The site on this target, a DOD-type homing endonuclease domain-containing protein from Actinomycetes, poses a problem of mixed chemistry. Its helices and loops place acidic and basic side chains beside hydrophobic ones, so an antibody Fv has to cover nonpolar surface without burying charges that lack a partner.

Target sequence: MFPQHGPGRKHLRKIELTDWQREIVAKYPEQLLRGLFHSDGCRFVNWASKPGRDKRYYYVRYLFSNKSDDIRNILTDALDLLGIAWRRPRWDHIAVSRKDAVGVLDGFVGPKS

Starting Fv: VH: QVQLQESGPGLVKPSETLSLTCTVSGFLVSDHAWHWVRQAPGKGLEWLGVILRRGNTYYNTPFTSRLTISVDTSKNQFSLKLSSVTAADTAVYYCARQDNQYFDHWGQGTLVTVSS VL: EIVLTQSPDFQSVTPKEKVTITCRASQSGVTVLHWYQQKPDQSPKLLIKHASELASGIPSRFSGSGSGTDFTLTINSLEAEDAATYYCQQQFRLPITFGQGTKLEIK

In silico complex, binder last:
Amino acid sequence: MFPQHGPGRKHLRKIELTDWQREIVAKYPEQLLRGLFHSDGCRFVNWASKPGRDKRYYYVRYLFSNKSDDIRNILTDALDLLGIAWRRPRWDHIAVSRKDAVGVLDGFVGPKS
Amino acid sequence: QVQLQESGPGLVKPSETLSLTCTVSGFLVSDHAWHWVRQAPGKGLEWLGVILRRGNTYYNTPFTSRLTISVDTSKNQFSLKLSSVTAADTAVYYCARQDNQYFDHWGQGTLVTVSS
Amino acid sequence: EIVLTQSPDFQSVTPKEKVTITCRASQSGVTVLHWYQQKPDQSPKLLIKHASELASGIPSRFSGSGSGTDFTLTINSLEAEDAATYYCQQQFRLPITFGQGTKLEIK
């Protein structure tokens, strides 16, 4: 099944994951996360500073970008199930930025993304 | 103040359906993932399954054909149904909240005995 | 399925002693492992998260360490109130599993 997505699509809620999608989330979470972030995501170092100071605070985040509701739902169900905190900075973006969540995700994905 | 309270019959006959409800106060049931865990007398903890914020469920392998977990947002509750029970299903049943990555709140548990 | 094997199953200990409990995972690379304490007739209580981070309100005599396959819970100076059963739990891969438990009793 290939549900339609995009701006202006109203009313229709996405149905539950298919049986094979559910099996992938349950049995192969590391391969799933690695594959999704390799294909449509990136891991990068960001920085910030406090007002009036020159010191920079570096932190890591993962960003995933995909316009398919199904693919984003697979990702977020896997993250929720494994307790990896995420947020949605845009409708088609999923971000993992909390230090503990990035650390867990690093165990599944690795730094090469 | 966050509280989870299991409720349901304490005695269930073999081959029938075990039905439990967890009533949640202090948080909306729609905002978290919710788990059922059980513990047979004198034994360890056994994870049964979870219902996620989007409503998707995942069940431990031995229970996939018998277990249903559901949410009732109007009552702020989530529930467990385990069909075709046997004496092996006698246990204390716990509901638990997942906050991010761990089970941070547990109900007090309710003993369910499967006996004729 | 990831099997968690704890050691020992049971230990009778004297107050003030150091106690070490181990948890071994049947698969490597486990990055999501937690410890729970369960006192008699009570529900489990979160003790250590992510192998080494104390949960809120947990005394500093508790500590955790380890990664991958081998994890350790340590109680540096046992108190009488620590008599309980301790469980490790992984959330690295479904199904979520617990160790078989380690029961500590006070002499």
């Amino acid at each position: 099944m290939f549900p339609q997505h995009g701006p202006g699509r109203k009313h229709l809620r996405k149905i539950e994951l298919t049986d094979w999608q559910r099996e992938i989330v349950a049995k192969y979470p590391e391969q799933l996360l690695r594959g999704l972030f390799h294909s449509d995501g990136c891991r990068f170092v960001n920085w910030a500073s406090k007002p009036g100071r020159d010191k920079r605070y570096y932190y890591v985040r993962y960003l995933f970008s995909n316009k398919s509701d199904d693919i984003r739902n697979i990702l977020t169900d896997a993250l929720d199930l494994l307790g990896i905190a995420w947020r949605r900075p845009r409708w088609d973006h999923i971000a993992v930025s909390r230090k503990d969540a990035v650390g867990v995700l690093d165990g599944f994905v690795g730094p090469k993304s | 103040q966050v509280q989870l309270q299991e409720s349901g019959p304490g005695l269930v006959k073999p081959s029938e359906t075990l039905s439990l409800t967890c009533t949640v106060s202090g948080f909306l049931v729609s905002d978290h993932a919710w788990h059922w865990v059980r513990q047979a007398p004198g034994k360890g903890l056994e994870w049964l399954g979870v219902i996620l914020r989007r409503g998707n469920t995942y069940y431990n392998t031995p229970f996939t054909s018998r277990l249903t977990i559901s949410v009732d947002t109007s009552k702020n509750q989530f529930s467990l149904k385990l069909s075709s029970v046997t004496a092996a299903d006698t246990a204390v049943y716990y509901c638990a909240r997942q906050d991010n990555q761990y089970f941070d709140h547990w109900g007090q548990g309710t003993l369910v005995t499967v006996s004729s | 399925e990831i099997v968690l094997t704890q050691s020992p199953d049971f230990q009778s200990v004297t107050p003030k002693e150091k106690v070490t409990i181990t948890c071994r995972a049947s698969q490597s690379g486990v990055t999501v492992l937690h410890w729970y304490q369960q006192k008699p007739d009570q529900s489990p209580k979160l003790l250590i998260k992510h192998a080494s981070e104390l949960a809120s309100g947990i005394p500093s005599r508790f500590s955790g360490s380890g990664s991958g396959t081998d994890f350790t819970l340590t109680i540096n100076s046992l108190e009488a109130e620590d008599a309980a059963t301790y469980y490790c739990q992984q959330q690295f891969r479904l199904p979520i599993t617990f160790g078989q438990g380690t029961k500590l009793e006070i002499k």

All structures are predictions, and each outcome comes from comparing computed interfaces rather than from measurement. Numbering runs sequentially along each chain, not by an antibody scheme. Binder residues are marked heavy or light, and all others are the target's. Each variant is made from, and compared with, the baseline, meaning the best design so far.

## Variant 1: heavy L52R

Heavy L52R ranks far lower than the starting design and is dropped. In CDR-H2, the leucine rests against target D77 and L81, whereas the arginine cannot be placed with confidence. The nearby acid might seem to invite a positive charge, but the position probably needs a compact nonpolar side chain.

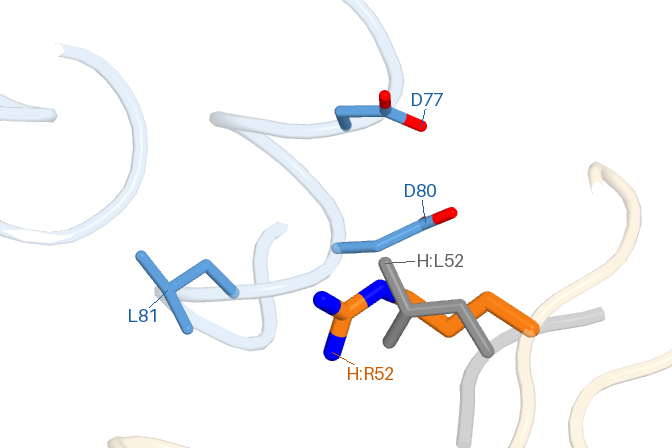
Heavy L52R beside target D77, D80 and L81, with the old side chain gray, the new one orange and target residues blue. Throughout, dashed lines are the polar contacts of just the one model drawn; a bond that most other predictions lack is treated as absent in the text.

## Variant 2: light V30G + F92K

Light V30G + F92K ranks far higher and becomes the baseline. Light F92, in CDR-L3, only grazes target P29, E30, L82 and F108. The lysine lies against E30 and forms a salt bridge with it, while light R93 gives up its own bridge to that acid. Light position 30, in CDR-L1, makes no lasting contact before or after. The new charge pair is the likelier cause, though the edits are not separated.

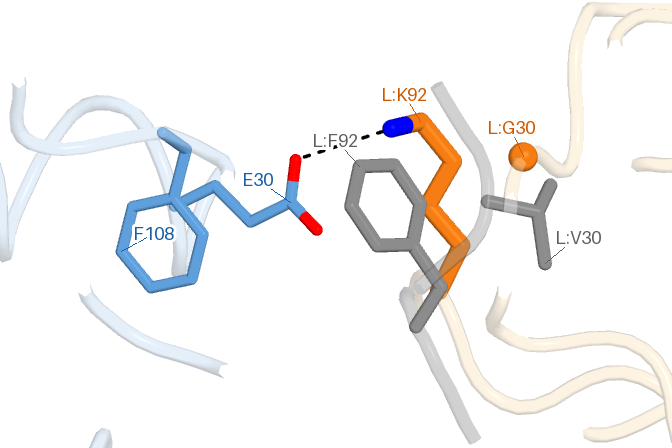
Light V30G + F92K with target E30 and F108.

## Variant 3: light K92Y

With light K92Y the design ranks lower, so the lysine stays. Tyrosine loses the salt bridge and packing with target E30 and merely brushes P29 and L82. This single edit suggests that the position benefits more from positive charge than from aromatic surface.

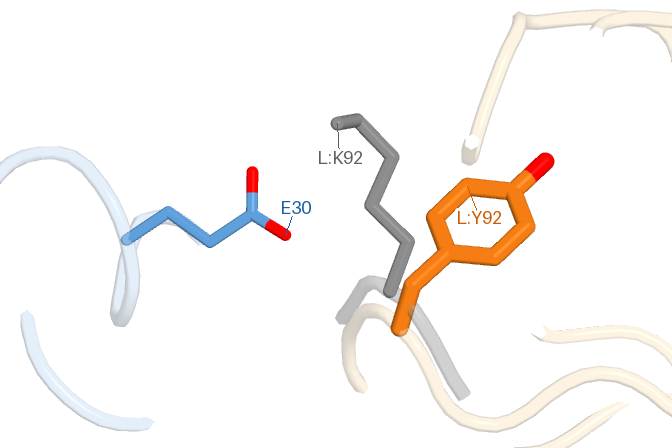
Light K92Y with target E30.

## Variant 4: light R93Q

Light R93Q leaves the ranking about unchanged and is not kept. Arginine and glutamine both lean on target K27 from CDR-L3. With light K92 now paired to E30, the neighboring charge appears dispensable.

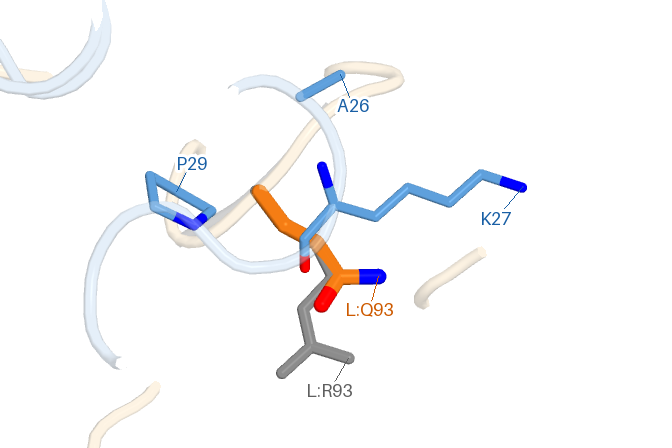
Light R93Q with target A26, K27 and P29.

## Variant 5: heavy Y58D

The heavy Y58D variant ranks far lower and is discarded. The CDR-H2 tyrosine spreads over target R22, V25 and A26, while aspartate scarcely reaches A26. The backbone hydrogen bond from heavy T57 to R22 also disappears. The ring probably both covers this helical patch and steadies the adjacent backbone, which a short acid cannot do.

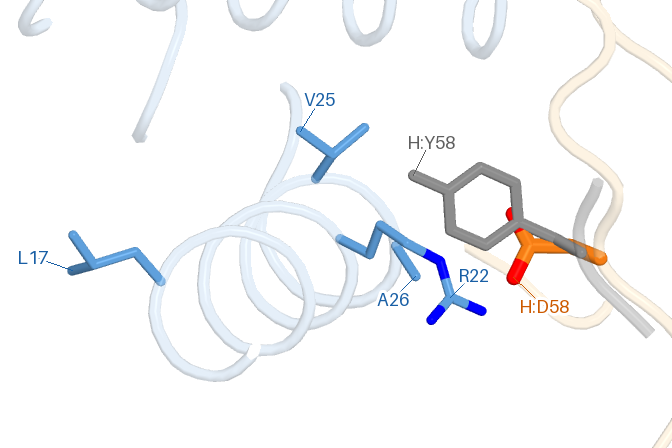
Heavy Y58D with target L17, R22, V25 and A26.

## Variant 6: heavy Q101R + light Q91L

Together, heavy Q101R + light Q91L rank higher, and both are carried forward. In CDR-H3, the arginine keeps the glutamine's contact with target L82 and adds a salt bridge to E30. In CDR-L3, the leucine trades a hydrogen bond to the L81 backbone for faint contact with that residue. Heavy Q98 also loses its hydrogen bond to the D80 backbone. The added charge pair plausibly outweighs these losses, but neither edit is tested alone.

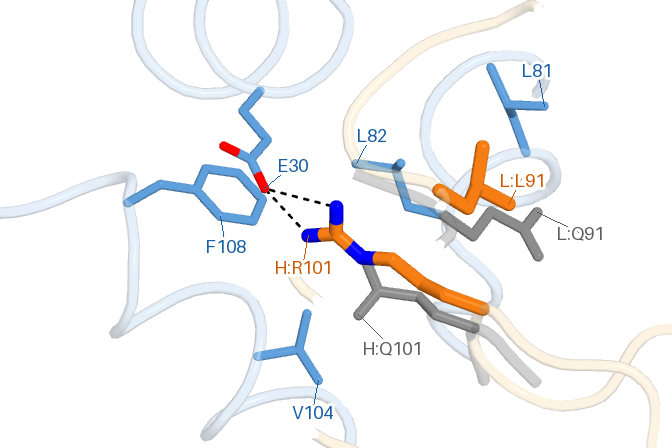
Heavy Q101R + light Q91L with target E30, L81, L82, V104 and F108.

## Variant 7: heavy R53W + R101Q

Heavy R53W + R101Q ranks lower, leaving the baseline in place. The CDR-H2 tryptophan still touches target D80 and the glutamine still touches L82, but their respective salt bridges to D80 and E30 are gone, as is the hydrogen bond from heavy N56 to R22. New packing, of heavy L52 against D80 and light R93 against P29, apparently does not compensate. Either edit could be responsible.

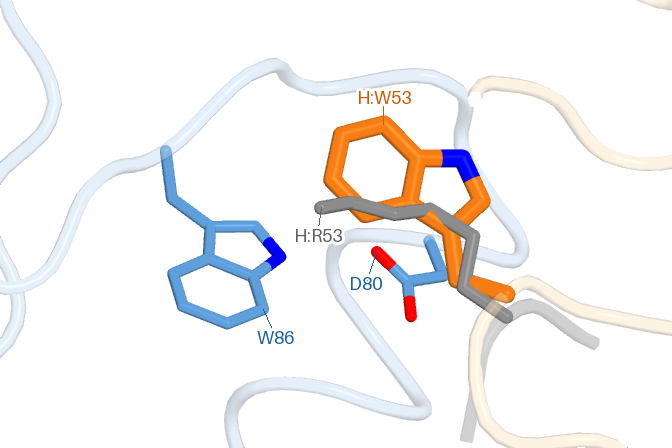
Heavy R53W with target D80 and W86.

## Variant 8: light R93Q

Made on the current baseline, light R93Q ranks about the same and is not adopted. Here the arginine also donates a hydrogen bond to the backbone of target K27. Glutamine retains only the packing, so that bond seems to contribute little.

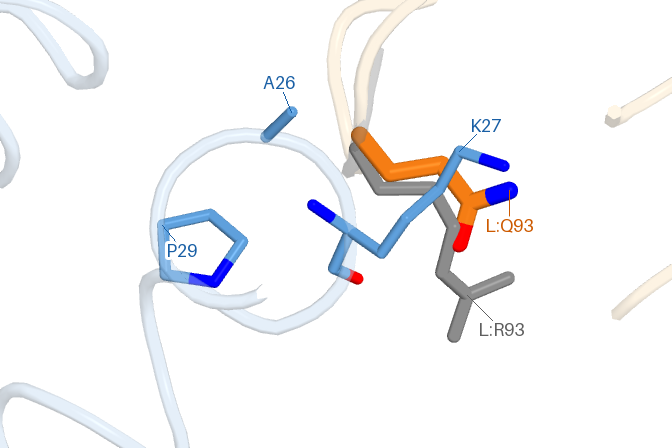
Light R93Q beside target A26, K27 and P29.

## Variant 9: heavy R101T + light K92F

Combining heavy R101T + light K92F gives a lower rank, and neither is kept. Both positions lose their salt bridges to target E30. Threonine stays against L82, while phenylalanine only skims P29 and L82. Light L91 gains packing with L81, and light R93 loses its bond to the K27 backbone. The result fits a preference for positive charge around E30, without showing each edit's share.

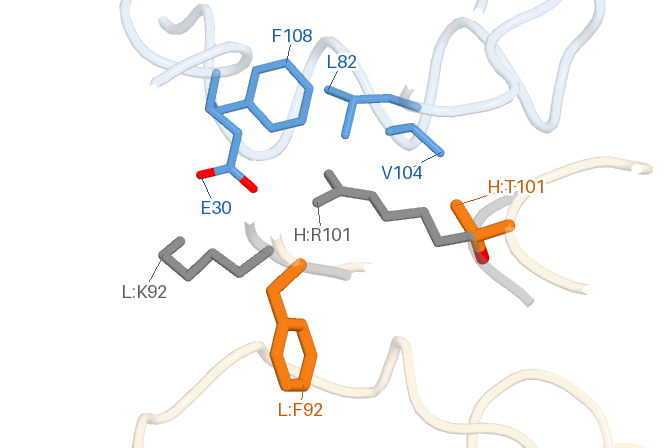
Heavy R101T + light K92F with target E30, L82, V104 and F108.

## Variant 10: heavy R54N + light K92F

Heavy R54N + light K92F ranks lower and is set aside. Heavy R54, in CDR-H2, forms a salt bridge with target D77, lies along N73 and hydrogen-bonds to the I15 backbone. The shorter asparagine offers just a hydrogen bond to D77. Heavy N56 and Y58 gain contact with D77 while losing it with R22 and A26, respectively. Because the phenylalanine also gives up the E30 bridge, the cost of the heavy edit alone is unknown.

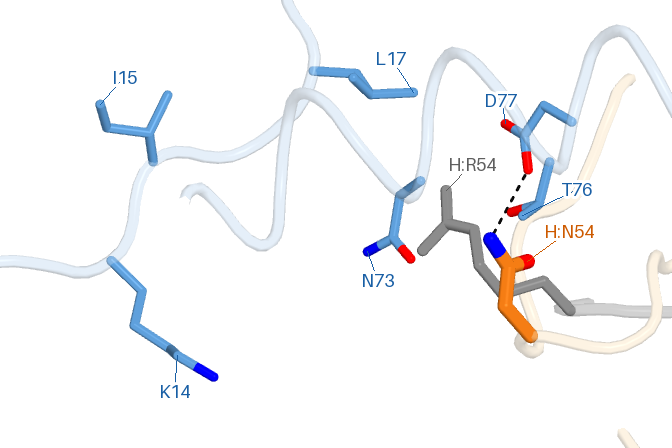
Heavy R54N with target K14, I15, L17, N73, T76 and D77.

## Variant 11: heavy L52W

With heavy L52W the rank is far lower, and leucine remains. Tryptophan keeps contact with target L81 but meets D80 instead of D77. Nearby hydrogen bonds vanish: heavy R54 to the I15 backbone, and heavy N56 and T57 to R22. The bulky ring probably displaces the loop. Taken with the arginine result, this suggests a size limit.

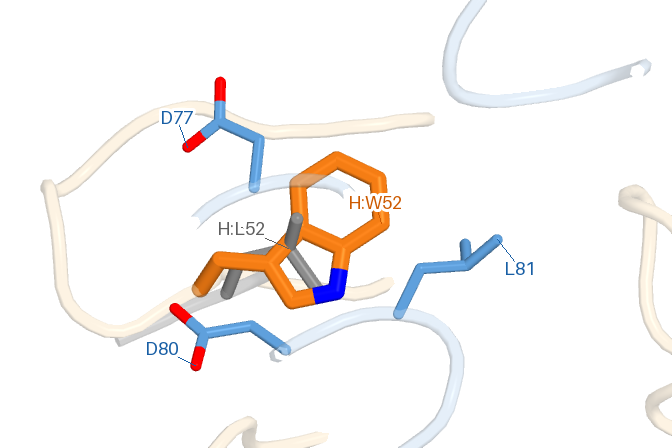
Heavy L52W with target D77, D80 and L81.

## Variant 12: heavy R54E + N56W

The pair heavy R54E + N56W ranks far lower and is rejected. Glutamate abandons target I15, N73 and D77 for packing against W86 and a salt bridge with R88. Tryptophan replaces hydrogen bonds to R22 and D77 with packing against those residues and L17. Heavy R53 loses its D80 salt bridge and heavy Y58 leaves A26, although other contacts to D77 and D80 appear. Reversed charge near these acids, added bulk, or both may unsettle CDR-H2.

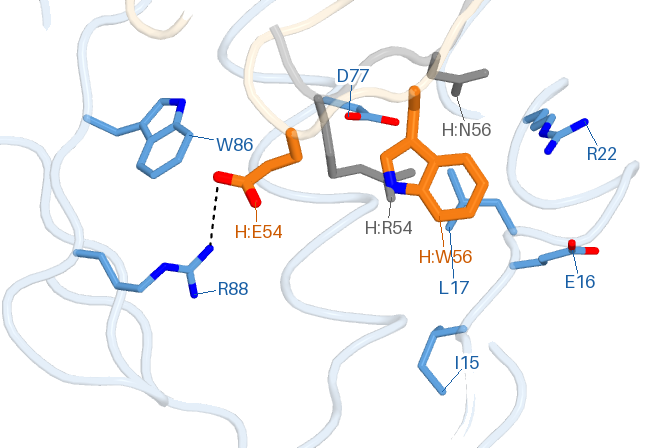
Heavy R54E + N56W with target I15, E16, L17, R22, D77, W86 and R88.

## Variant 13: heavy Q98V

Heavy Q98V ranks higher and joins the baseline. The CDR-H3 glutamine hydrogen-bonds to the backbone of target L81, whereas valine makes only glancing contact with L82 and G83. Elsewhere, heavy A33 and L52 now sit against D80, and the heavy R53 backbone hydrogen-bonds to it. Heavy N56 loses its bond to R22, and heavy R101 its packing with L82. The smaller side chain may let the heavy chain settle closer around D80.

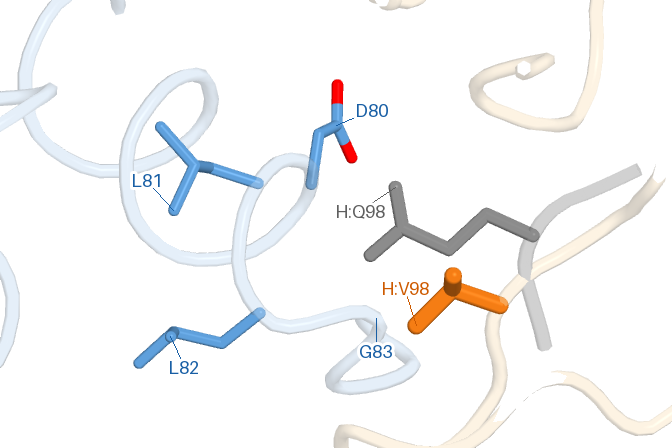
Heavy Q98V with target D80, L81, L82 and G83.

## Variant 14: heavy N56T + light K92R

Heavy N56T + light K92R ranks about level with the baseline, which stands. Threonine preserves the hydrogen bond to target D77, and arginine preserves the E30 salt bridge while adding packing there. Heavy Y58 gains contacts with L81 and the R22 backbone, as heavy L52 leaves L81 and heavy R101 leaves V104. Both edits conserve the local chemistry, which probably explains the tolerance.

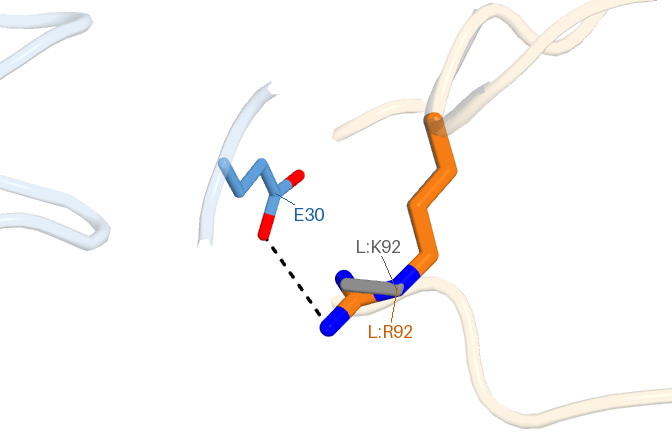
Light K92R with target E30.

## Variant 15: heavy V98L + light A51S

The rank hardly moves with heavy V98L + light A51S, and neither edit is retained. Leucine meets target L82 more fully than valine does, heavy Y58 gains L81, and heavy R101 loses V104. Light position 51, in CDR-L2, has no stable contact either way. Since leucine is close to glutamine in size, nonpolar character may matter more than smallness at heavy position 98.

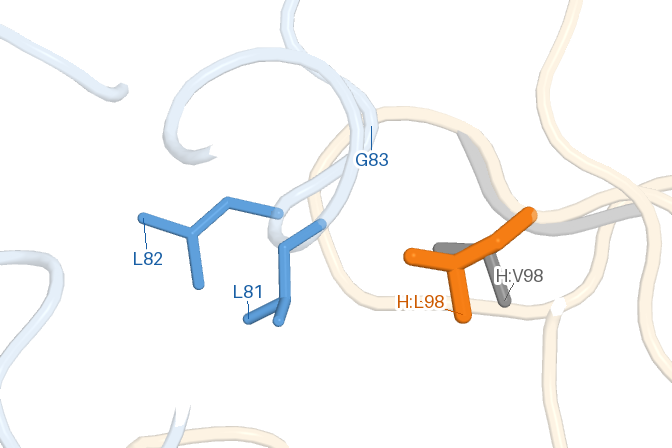
Heavy V98L with target L81, L82 and G83.

## The resulting design

The overall best is variant 13, carrying heavy Q98V + Q101R and light V30G + Q91L + F92K. It ranks far higher than the start, and its interface is predicted with confidence.

Final Fv: VH: QVQLQESGPGLVKPSETLSLTCTVSGFLVSDHAWHWVRQAPGKGLEWLGVILRRGNTYYNTPFTSRLTISVDTSKNQFSLKLSSVTAADTAVYYCARVDNRYFDHWGQGTLVTVSS VL: EIVLTQSPDFQSVTPKEKVTITCRASQSGGTVLHWYQQKPDQSPKLLIKHASELASGIPSRFSGSGSGTDFTLTINSLEAEDAATYYCQQLKRLPITFGQGTKLEIK

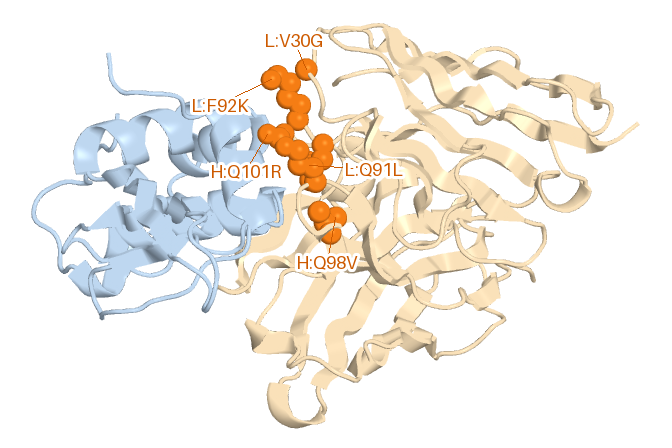
The final complex, with the target pale blue, the binder pale orange and side chains that differ from the start as orange spheres.

## What the target wants

The predictions favor positive side chains facing the target's acids: heavy R53 at D80, heavy R54 at D77, and heavy R101 with lysine or arginine at light position 92 around E30. Only the light position is tested by a single edit. They also favor fitted packing, with a compact leucine at heavy position 52 against L81, tyrosine at heavy position 58 over R22, V25 and A26, and valine or leucine at heavy position 98. A small hydrogen-bonding residue suits heavy position 56, while light position 93 accepts arginine or glutamine.

The changes to avoid, on these predictions, are large side chains at heavy position 52, a short acid at heavy position 58, aromatics at light position 92, and an acid at heavy position 54 combined with bulk at heavy position 56.